Q: What is the target, and where does the binder sit on it?

A: It is an amidase domain-containing protein, possibly just one domain of it. The site combines a helix near the start of the sequence with a loop farther along.

Q: The binder is an antibody Fv, numbered sequentially along each chain.

The target sequence is: MRYERRQDAAYRAGQLAVTNLQAALALAGLVLPSLSNDGPVGCRGLVRLGGCSTDLANRLAEVIAAGAHALQDR

The starting design is: VH: QVQLVQSGAEVKKPGASVKVSCKASGYTFTEFFMHWVRQAPGQGLEWMGNIDPEDGDTNYAEKFKNRVTMTRDTSISTAYMELSRLRSDDTAVYYCARPSYYSPLGYWGQGTLVTVSS VL: DIVMTQSPLSLPVTPGEPASISCRSSQNLRYKDVNDLLEWYLQKPGQSPQLLIYKASNRASGVPDRFSGSGSGTDFTLKISRVEAEDVGVYYCFQFRKSPPTFGQGTKVEIK

The two are predicted to dock like this:
Amino acid sequence: MRYERRQDAAYRAGQLAVTNLQAALALAGLVLPSLSNDGPVGCRGLVRLGGCSTDLANRLAEVIAAGAHALQDR
Amino acid sequence: QVQLVQSGAEVKKPGASVKVSCKASGYTFTEFFMHWVRQAPGQGLEWMGNIDPEDGDTNYAEKFKNRVTMTRDTSISTAYMELSRLRSDDTAVYYCARPSYYSPLGYWGQGTLVTVSS
Amino acid sequence: DIVMTQSPLSLPVTPGEPASISCRSSQNLRYKDVNDLLEWYLQKPGQSPQLLIYKASNRASGVPDRFSGSGSGTDFTLKISRVEAEDVGVYYCFQFRKSPPTFGQGTKVEIK
Repeated sequence: MRYERRQDAAYRAGQLAVTNLQAALALAGLVLPSLSNDGPVGCRGLVRLGGCSTDLANRLAEVIAAGAHALQDR
Repeated sequence: QVQLVQSGAEVKKPGASVKVSCKASGYTFTEFFMHWVRQAPGQGLEWMGNIDPEDGDTNYAEKFKNRVTMTRDTSISTAYMELSRLRSDDTAVYYCARPSYYSPLGYWGQGTLVTVSS
Repeated sequence: DIVMTQSPLSLPVTPGEPASISCRSSQNLRYKDVNDLLEWYLQKPGQSPQLLIYKASNRASGVPDRFSGSGSGTDFTLKISRVEAEDVGVYYCFQFRKSPPTFGQGTKVEIK
């Protein structure tokens, strides 16, 4: 039971991470088509970001860079 | 270049205890569970338990829970497995193993032979 | 405990020929209808075990494409399309769906 509870907690953490990432991407008008919760791996979580088009990767890089610059300017 | 380097072979008498070490390098020691698996001569593999090196929490297989203690020392990135009240059927190679990205047992130590004989 | 049963336990092969190993679990290994928590390992003579297949059908990094895994739930198969001399050793299936995680008995693959 304790092992299975840790395994479930790891899976739920993966679900939350996917949800948070999807919500953040949606603010930028982006969708990672292969984003999935691939856990559990024993007692830890795993999120797969997956493959995407080069256009999507470049748009993602632009959003990340803009966000990083904004944090530095605060 | 993840490496798990285990302590050397040991010979013990029935009733004694053995403590096997597993020194980790090439990664952040506290990020991954450490598993212990044994293999009796000519036999298959048997999972004994694991430890979360961040907080020292453990999960033991029922078969071993009254005789095994798994610990770690984060200052030297080393995990330990101690087995007490040894019997002749505890003669085995003892492995430490760490998760890889997709597997709970992705990286293995070289093994430590523990021989229990009178 | 989940019992993992491998067949055959001994598999002599001729190099260049295919090989197939069966693994059956006493309980369903599917986690939340997403993944089978089933792996395949090879232990070459004198070595520690090494991961070949994870999630029943995915090859680990560096594993040649002559190895493939299939099956789901309780029935799983490892196939080697053309056995090479370096493939000799003992093959184990492994489940981590429930505690304790357990291995199959092993299948010894050797050149005849």

What kind of evidence is there for each swap?

A: All structures and effects on binding here come from computation, not experiment. Each round is built on the running best and compared with it.

Q: What does light-chain Phe96→Asn do in CDR-L3?

A: It scores below the starting design and is dropped. The phenylalanine rests against target Val41 and Gly42 while its backbone hydrogen-bonds to target Tyr3 and Gln7. The variant has no reliable modelled arrangement, but a small polar amide probably covers that loop less well than a ring.

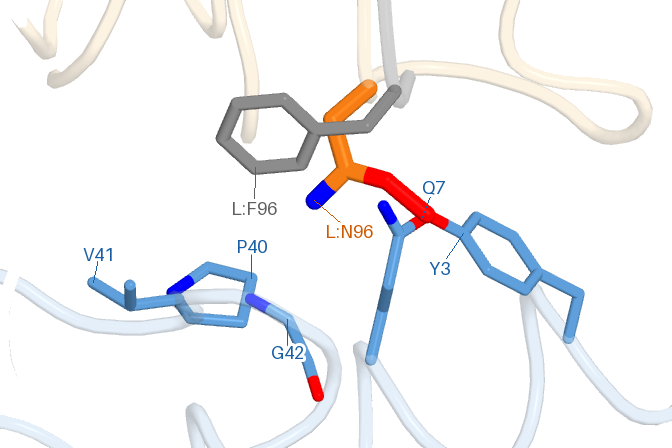
Light-chain Phe96→Asn, with the old side chain gray, the new one orange, and target residues including Tyr3, Gln7 and Val41 blue. These views use one predicted model apiece and draw its polar contacts as dashes; some don't hold up in repeat predictions, and the text doesn't count them.

Q: How about light-chain Leu37→Trp, Lys55→Ile, Arg97→Ala and Ser99→Asn together?

A: They are predicted to destabilize the complex greatly, so none is kept. The new contacts are uncertain. Isoleucine cannot replace the salt bridge from light-chain Lys55 to target Asp38, and tryptophan may crowd target Pro40, though no single swap can be blamed.

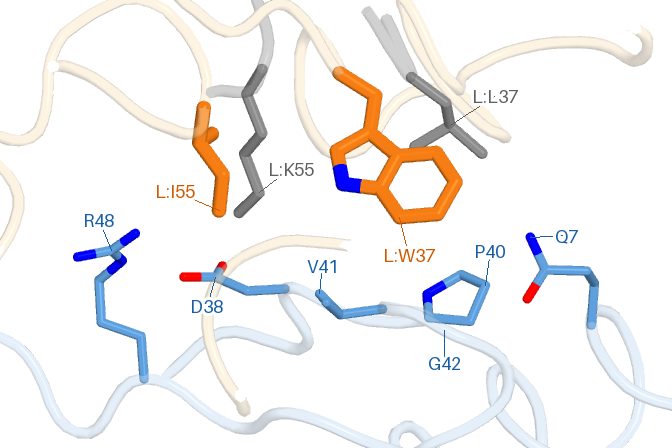
Light-chain Leu37→Trp and Lys55→Ile with target Asp38, Pro40 and Arg48.

Q: And light-chain Tyr31→Gly with Pro101→Gly?

A: The pair scores far below the starting design, which stays. The CDR-L1 tyrosine lies against target Gln7, Tyr11 and Pro40 and hydrogen-bonds to target Asp8, spanning helix and loop. The proline meets target Tyr3. Glycines presumably forfeit those contacts and loosen the binder's loops, although the variant cannot be placed reliably.

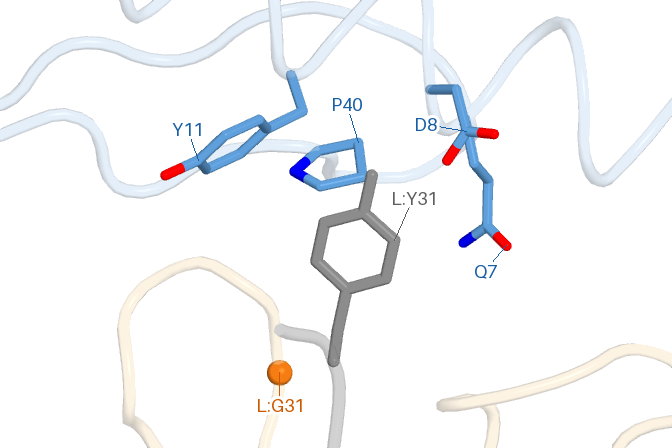
Light-chain Tyr31→Gly with target Gln7, Asp8, Tyr11 and Pro40.

Q: What comes of heavy-chain Pro104→Leu with light-chain Phe96→Tyr?

A: This round scores above the starting design and becomes the running best. The CDR-H3 leucine settles against target Val41, which proline only grazes, and tyrosine preserves the phenylalanine's contacts. Better hydrophobic contact may outweigh heavy-chain Tyr101 and Tyr102 losing their hold on target Leu46 and Arg48, respectively, but either swap could be responsible.

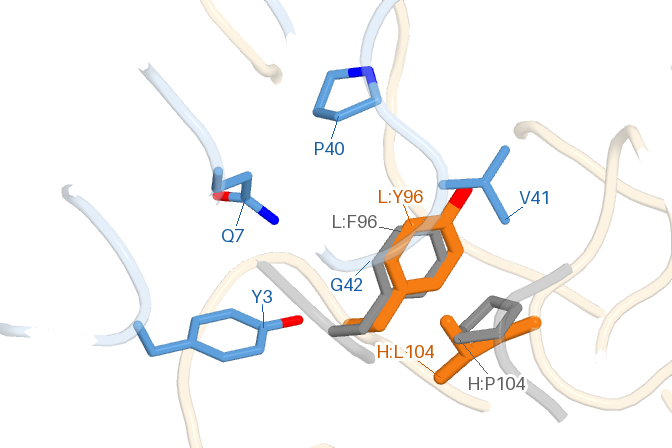
Light-chain Phe96→Tyr and heavy-chain Pro104→Leu with target Tyr3, Val41 and Gly42.

Q: What about heavy-chain Pro99→Val with light-chain Tyr31→Glu?

A: A large destabilization is predicted, and both are discarded. The proline has no lasting target contact, whereas the tyrosine spans the site. No dependable structure emerges, but glutamate removes the ring and may repel target Asp8.

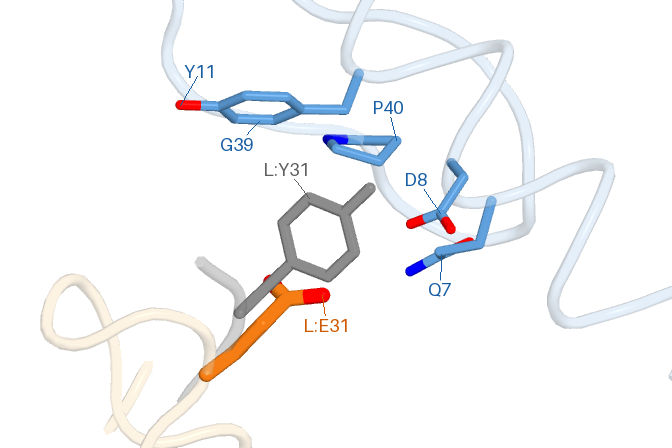
Light-chain Tyr31→Glu with target Gln7, Asp8, Tyr11 and Pro40.

Q: How does light-chain Tyr96→Asn fare alone?

A: It scores far below the running best, so tyrosine stays. Again the binder's placement is unresolved. Asparagine has now fallen short of both aromatic residues, suggesting that a ring against target Val41 and Gly42 matters.

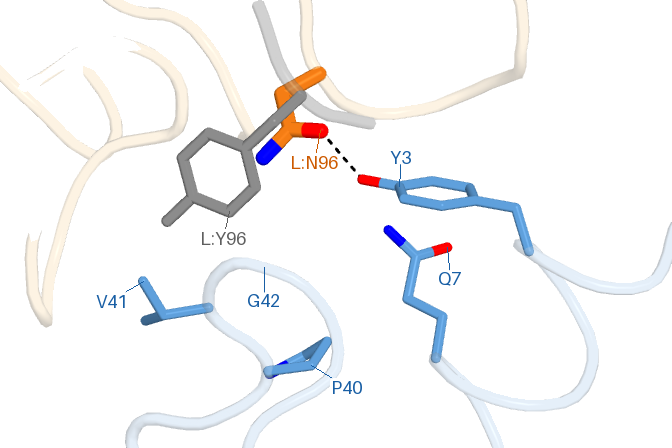
Light-chain Tyr96→Asn with target Tyr3, Gln7, Val41 and Gly42.

Q: And heavy-chain Tyr101→Asp, in CDR-H3?

A: That swap is predicted to stabilize the complex and is carried forward. Both residues only brush target Val41 and Leu46, and aspartate also approaches target Arg44, without a salt bridge. The hydrogen bond to target Gly39 passes from light-chain Lys55 to Asn35, and heavy-chain Leu104 eases off target Val41. These contacts don't clearly explain the gain.

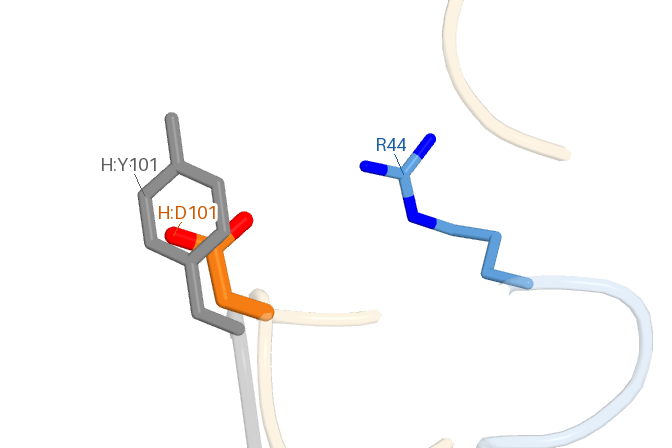
Heavy-chain Tyr101→Asp with target Arg44.

Q: What happens with heavy-chain Thr58→Ser and light-chain Pro101→Leu?

A: They score above the running best, and both are kept. Leucine leans on target Tyr3, with which the proline by now has no steady contact, while serine gives up a faint touch on target Arg2. Heavy-chain Phe33 also meets target Arg6, and light-chain Lys98 and Ser99 engage target Glu4. Covering the aromatic ring plausibly helps, though the leucine is not tested alone.

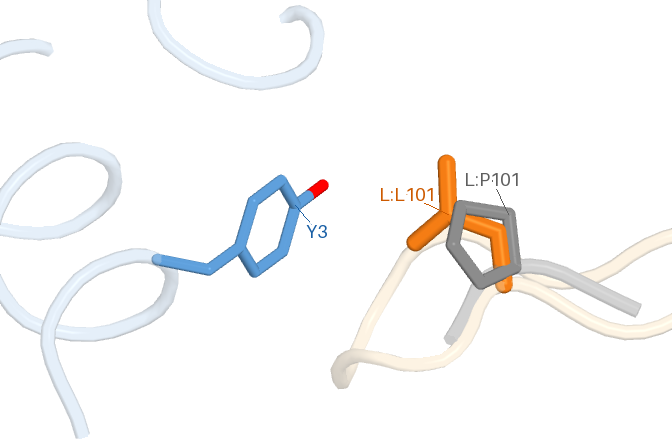
Light-chain Pro101→Leu with target Tyr3.

Q: What about light-chain Tyr31→Asn, Val34→Leu, Lys55→Asp and Arg97→Met?

A: The set scores far below the running best and is dropped. Without a trustworthy structure, plausible causes are losing the tyrosine ring against target Tyr11 and Pro40, and turning the salt bridge with target Asp38 into a meeting of like charges.

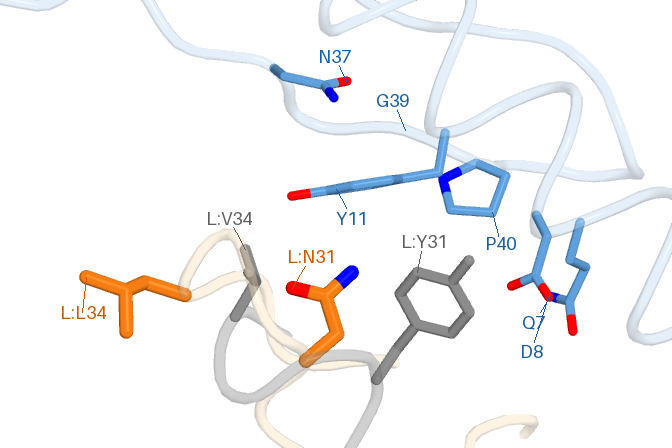
Light-chain Tyr31→Asn and Val34→Leu with target Asp8, Tyr11 and Pro40.

Q: And light-chain Tyr96→Lys with Ser99→Arg?

A: These are predicted to destabilize the complex severely, and neither stays. Both original residues make backbone hydrogen bonds to the target helix, and the serine sits against target Tyr3. Long, charged side chains may fit poorly there and beside target Val41, but their positions are uncertain.

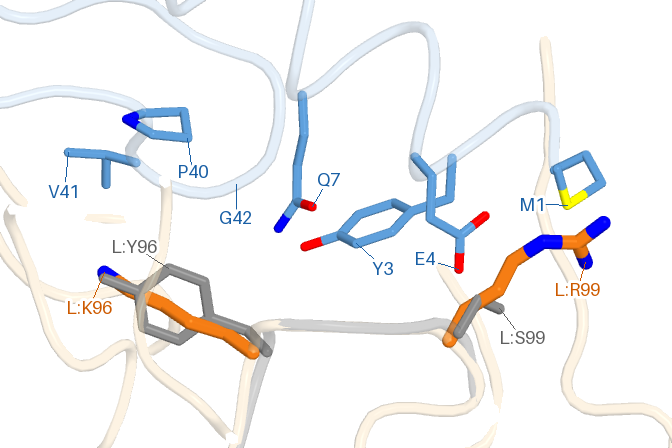
Light-chain Tyr96→Lys and Ser99→Arg with target Tyr3, Glu4 and Val41.

Q: What do the reversals heavy-chain Ser58→Thr and light-chain Tyr96→Phe do?

A: They score about level with the running best, which stands. Threonine makes a backbone hydrogen bond to target Arg2. Phenylalanine keeps the contacts with target Tyr3, Gln7 and Val41, though not Gly42, so the tyrosine hydroxyl seems dispensable.

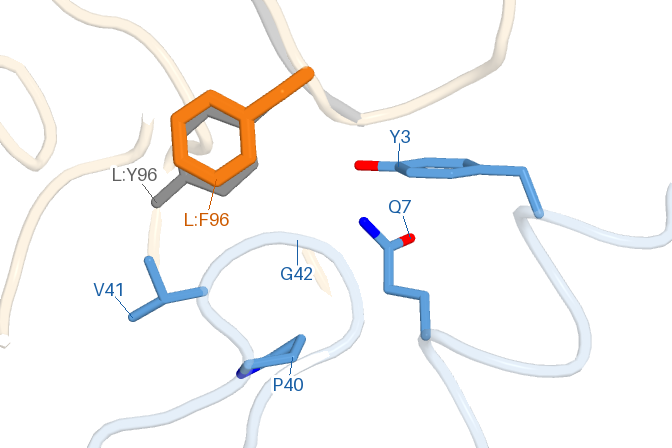
Light-chain Tyr96→Phe with target Tyr3, Gln7, Val41 and Gly42.

Q: How about heavy-chain Phe33→Leu with Asp101→Asn?

A: Predicted stability hardly changes, and the pair is not adopted. Leucine loses the ring's contacts with target Arg6 and Cys43, while asparagine still skims target Val41 and Leu46. Unless the effects cancel, neither that ring nor the aspartate's charge is essential.

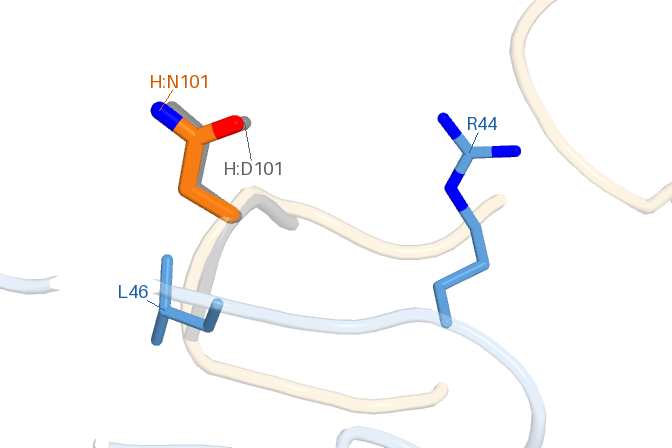
Heavy-chain Asp101→Asn with target Arg44 and Leu46.

Q: What of heavy-chain Glu31→Asp, Asp101→Tyr and Ser103→Thr, with light-chain Tyr96→Ser?

A: This round scores below the running best and is set aside. Light-chain Ser96 retains the backbone hydrogen bonds but loses target Val41 and Gly42, which heavy-chain Leu104 takes up. Heavy-chain Tyr101 reaches target Leu46 yet undoes an earlier gain, and the other swaps remain peripheral. The lost ring and the restored tyrosine may both contribute.

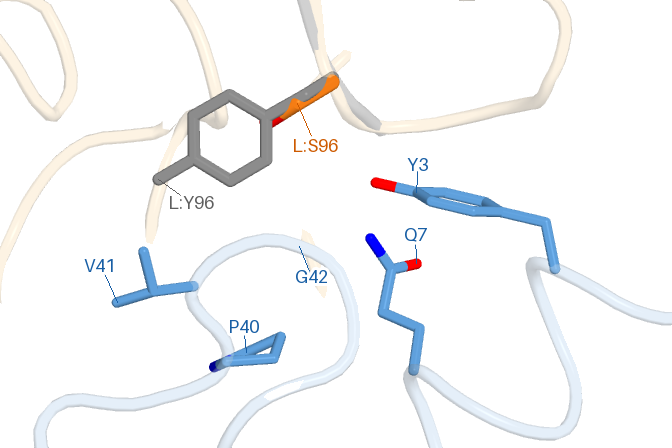
Light-chain Tyr96→Ser with target Tyr3, Gln7, Val41 and Gly42.

Q: And heavy-chain Glu31→Gln and Pro99→Glu, with light-chain Val34→Thr and Arg97→Met?

A: Together they are predicted to stabilize the complex, giving a new running best. Heavy-chain Glu99 forms a salt bridge with target Arg44, where proline has no steady partner. Light-chain Thr34 keeps valine's contact with target Tyr11, reaches target Asn37 and hydrogen-bonds to the backbone of target Gly39. Heavy-chain Gln31 stays marginal.

The new polar contacts may outweigh the losses: methionine drops arginine's hydrogen bond to target Gln7, heavy-chain Asp52 loses its salt bridge with target Arg6, and light-chain Tyr31 its bond to target Asp8.

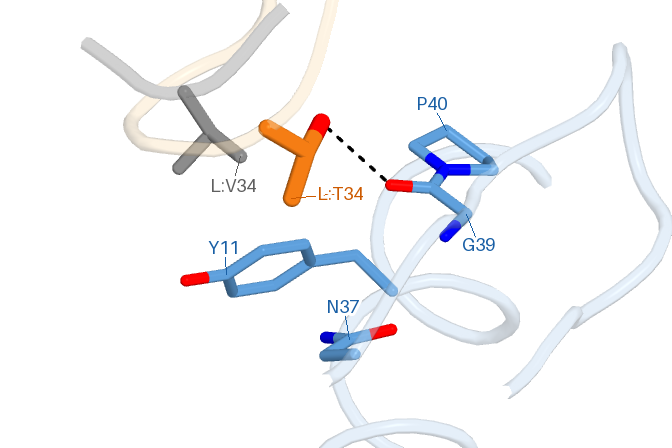
Light-chain Val34→Thr with target Tyr11, Asn37, Gly39 and Pro40.

Q: What follows from heavy-chain Ser58→Thr with light-chain Leu37→Phe?

A: They score about the same as the running best and are left out. Threonine keeps the backbone bond to target Arg2, and phenylalanine presses closer to target Pro40. That may be offset by light-chain Thr34 losing target Gly39 and heavy-chain Glu99 fitting less closely against target Arg44.

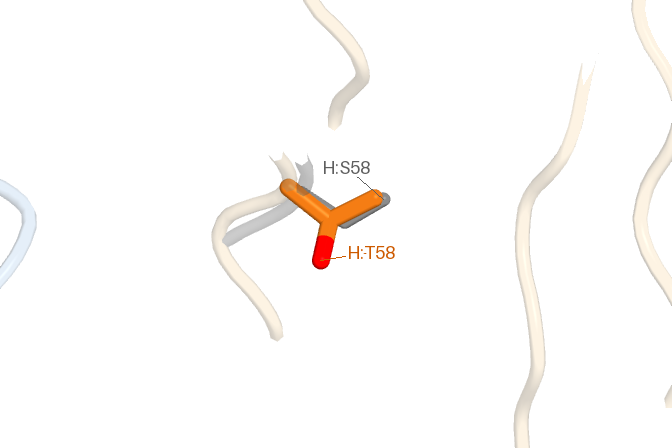
Heavy-chain Ser58→Thr, with no target residue near enough to draw.

Q: And light-chain Met97→Arg by itself?

A: Little change is predicted, so methionine remains. Arginine restores hydrogen bonding to target Gln7, while target Asp8 trades a salt bridge with light-chain Lys32 for a hydrogen bond with light-chain Tyr31. Methionine therefore probably does not drive the gain it arrived with.

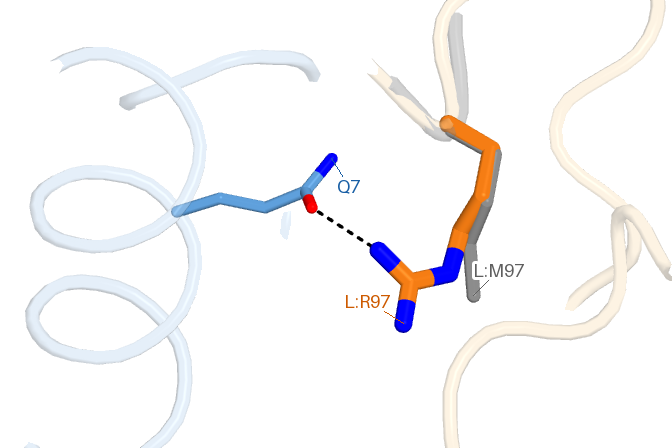
Light-chain Met97→Arg with target Gln7.

Q: What about heavy-chain Ser58→Thr, Glu99→Pro and Asp101→Tyr, with light-chain Thr34→Val?

A: These reversals are predicted to destabilize the complex and are not kept. The salt bridge to target Arg44 disappears, as do the hydrogen bonds to target Gly39 and Arg2. Gains elsewhere, including the tyrosine's backbone bond to target Arg44, apparently don't compensate. The lost polar contacts may matter, but tyrosine at this position already scores below aspartate on its own.

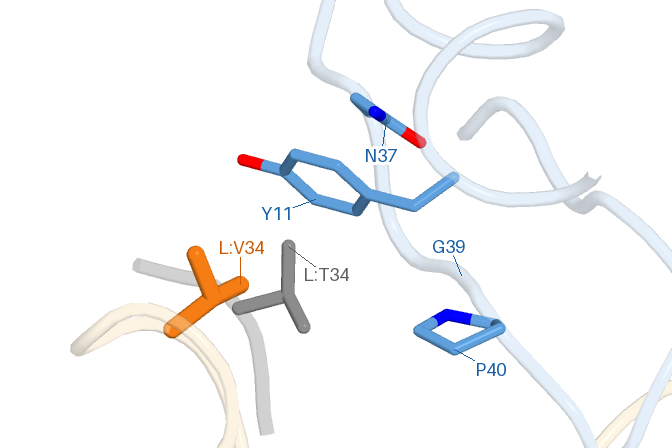
Light-chain Thr34→Val with target Tyr11, Asn37, Gly39 and Pro40.

Q: How does heavy-chain Ser100→Thr fare?

A: It scores on a par with the running best, and serine stays. Both residues hydrogen-bond to target Arg44 through their backbone, which likely makes the extra methyl group unimportant.

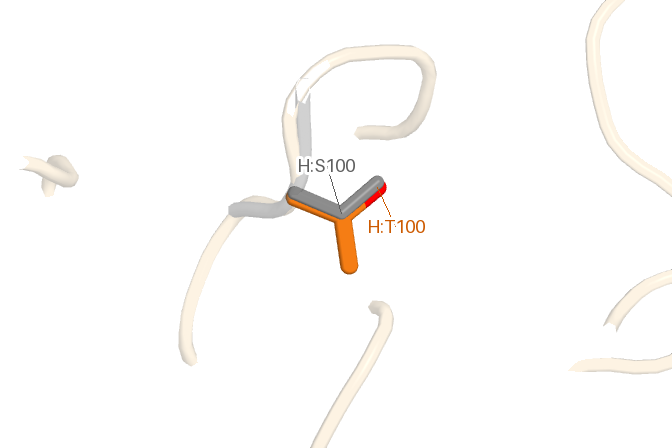
Heavy-chain Ser100→Thr, with no target residue within drawing range.

Q: Which design is best overall?

A: It carries heavy-chain Glu31→Gln, Thr58→Ser, Pro99→Glu, Tyr101→Asp and Pro104→Leu, with light-chain Val34→Thr, Phe96→Tyr, Arg97→Met and Pro101→Leu. It scores far above the start, and its interface is predicted with confidence.

Its sequence is: VH: QVQLVQSGAEVKKPGASVKVSCKASGYTFTQFFMHWVRQAPGQGLEWMGNIDPEDGDSNYAEKFKNRVTMTRDTSISTAYMELSRLRSDDTAVYYCARESDYSLLGYWGQGTLVTVSS VL: DIVMTQSPLSLPVTPGEPASISCRSSQNLRYKDTNDLLEWYLQKPGQSPQLLIYKASNRASGVPDRFSGSGSGTDFTLKISRVEAEDVGVYYCFQYMKSPLTFGQGTKVEIK

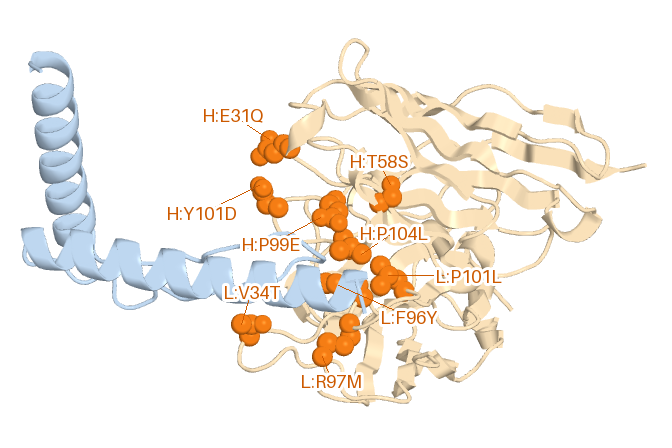
The whole final complex, with the target pale blue, the binder pale orange and side chains that differ from the start as orange spheres.

Q: So what does this target want from a binder?

A: The predictions favor aromatic rings where its helix and loop meet. The clearest case is tyrosine or phenylalanine at light-chain position 96. Light-chain Tyr31, against target Gln7, Tyr11 and Pro40, also appears important, though it only changes alongside other swaps.

Around those rings, they favor complementary charges: heavy-chain Asp57 for target Arg2 and Arg6, heavy-chain Glu99 for target Arg44, and light-chain Lys55 for target Asp38. Grouped swaps also support leucines at heavy-chain 104 and light-chain 101, covering target Val41 and Tyr3, and a small hydrogen-bonding residue such as threonine at light-chain 34. Heavy-chain 101 does better with aspartate, or perhaps asparagine, than with tyrosine.

They argue against replacing either light-chain ring with a small or charged residue, and against combinations that remove the lysine facing target Asp38. An added contact alone is no promise of better predicted binding, since neighboring contacts often give way.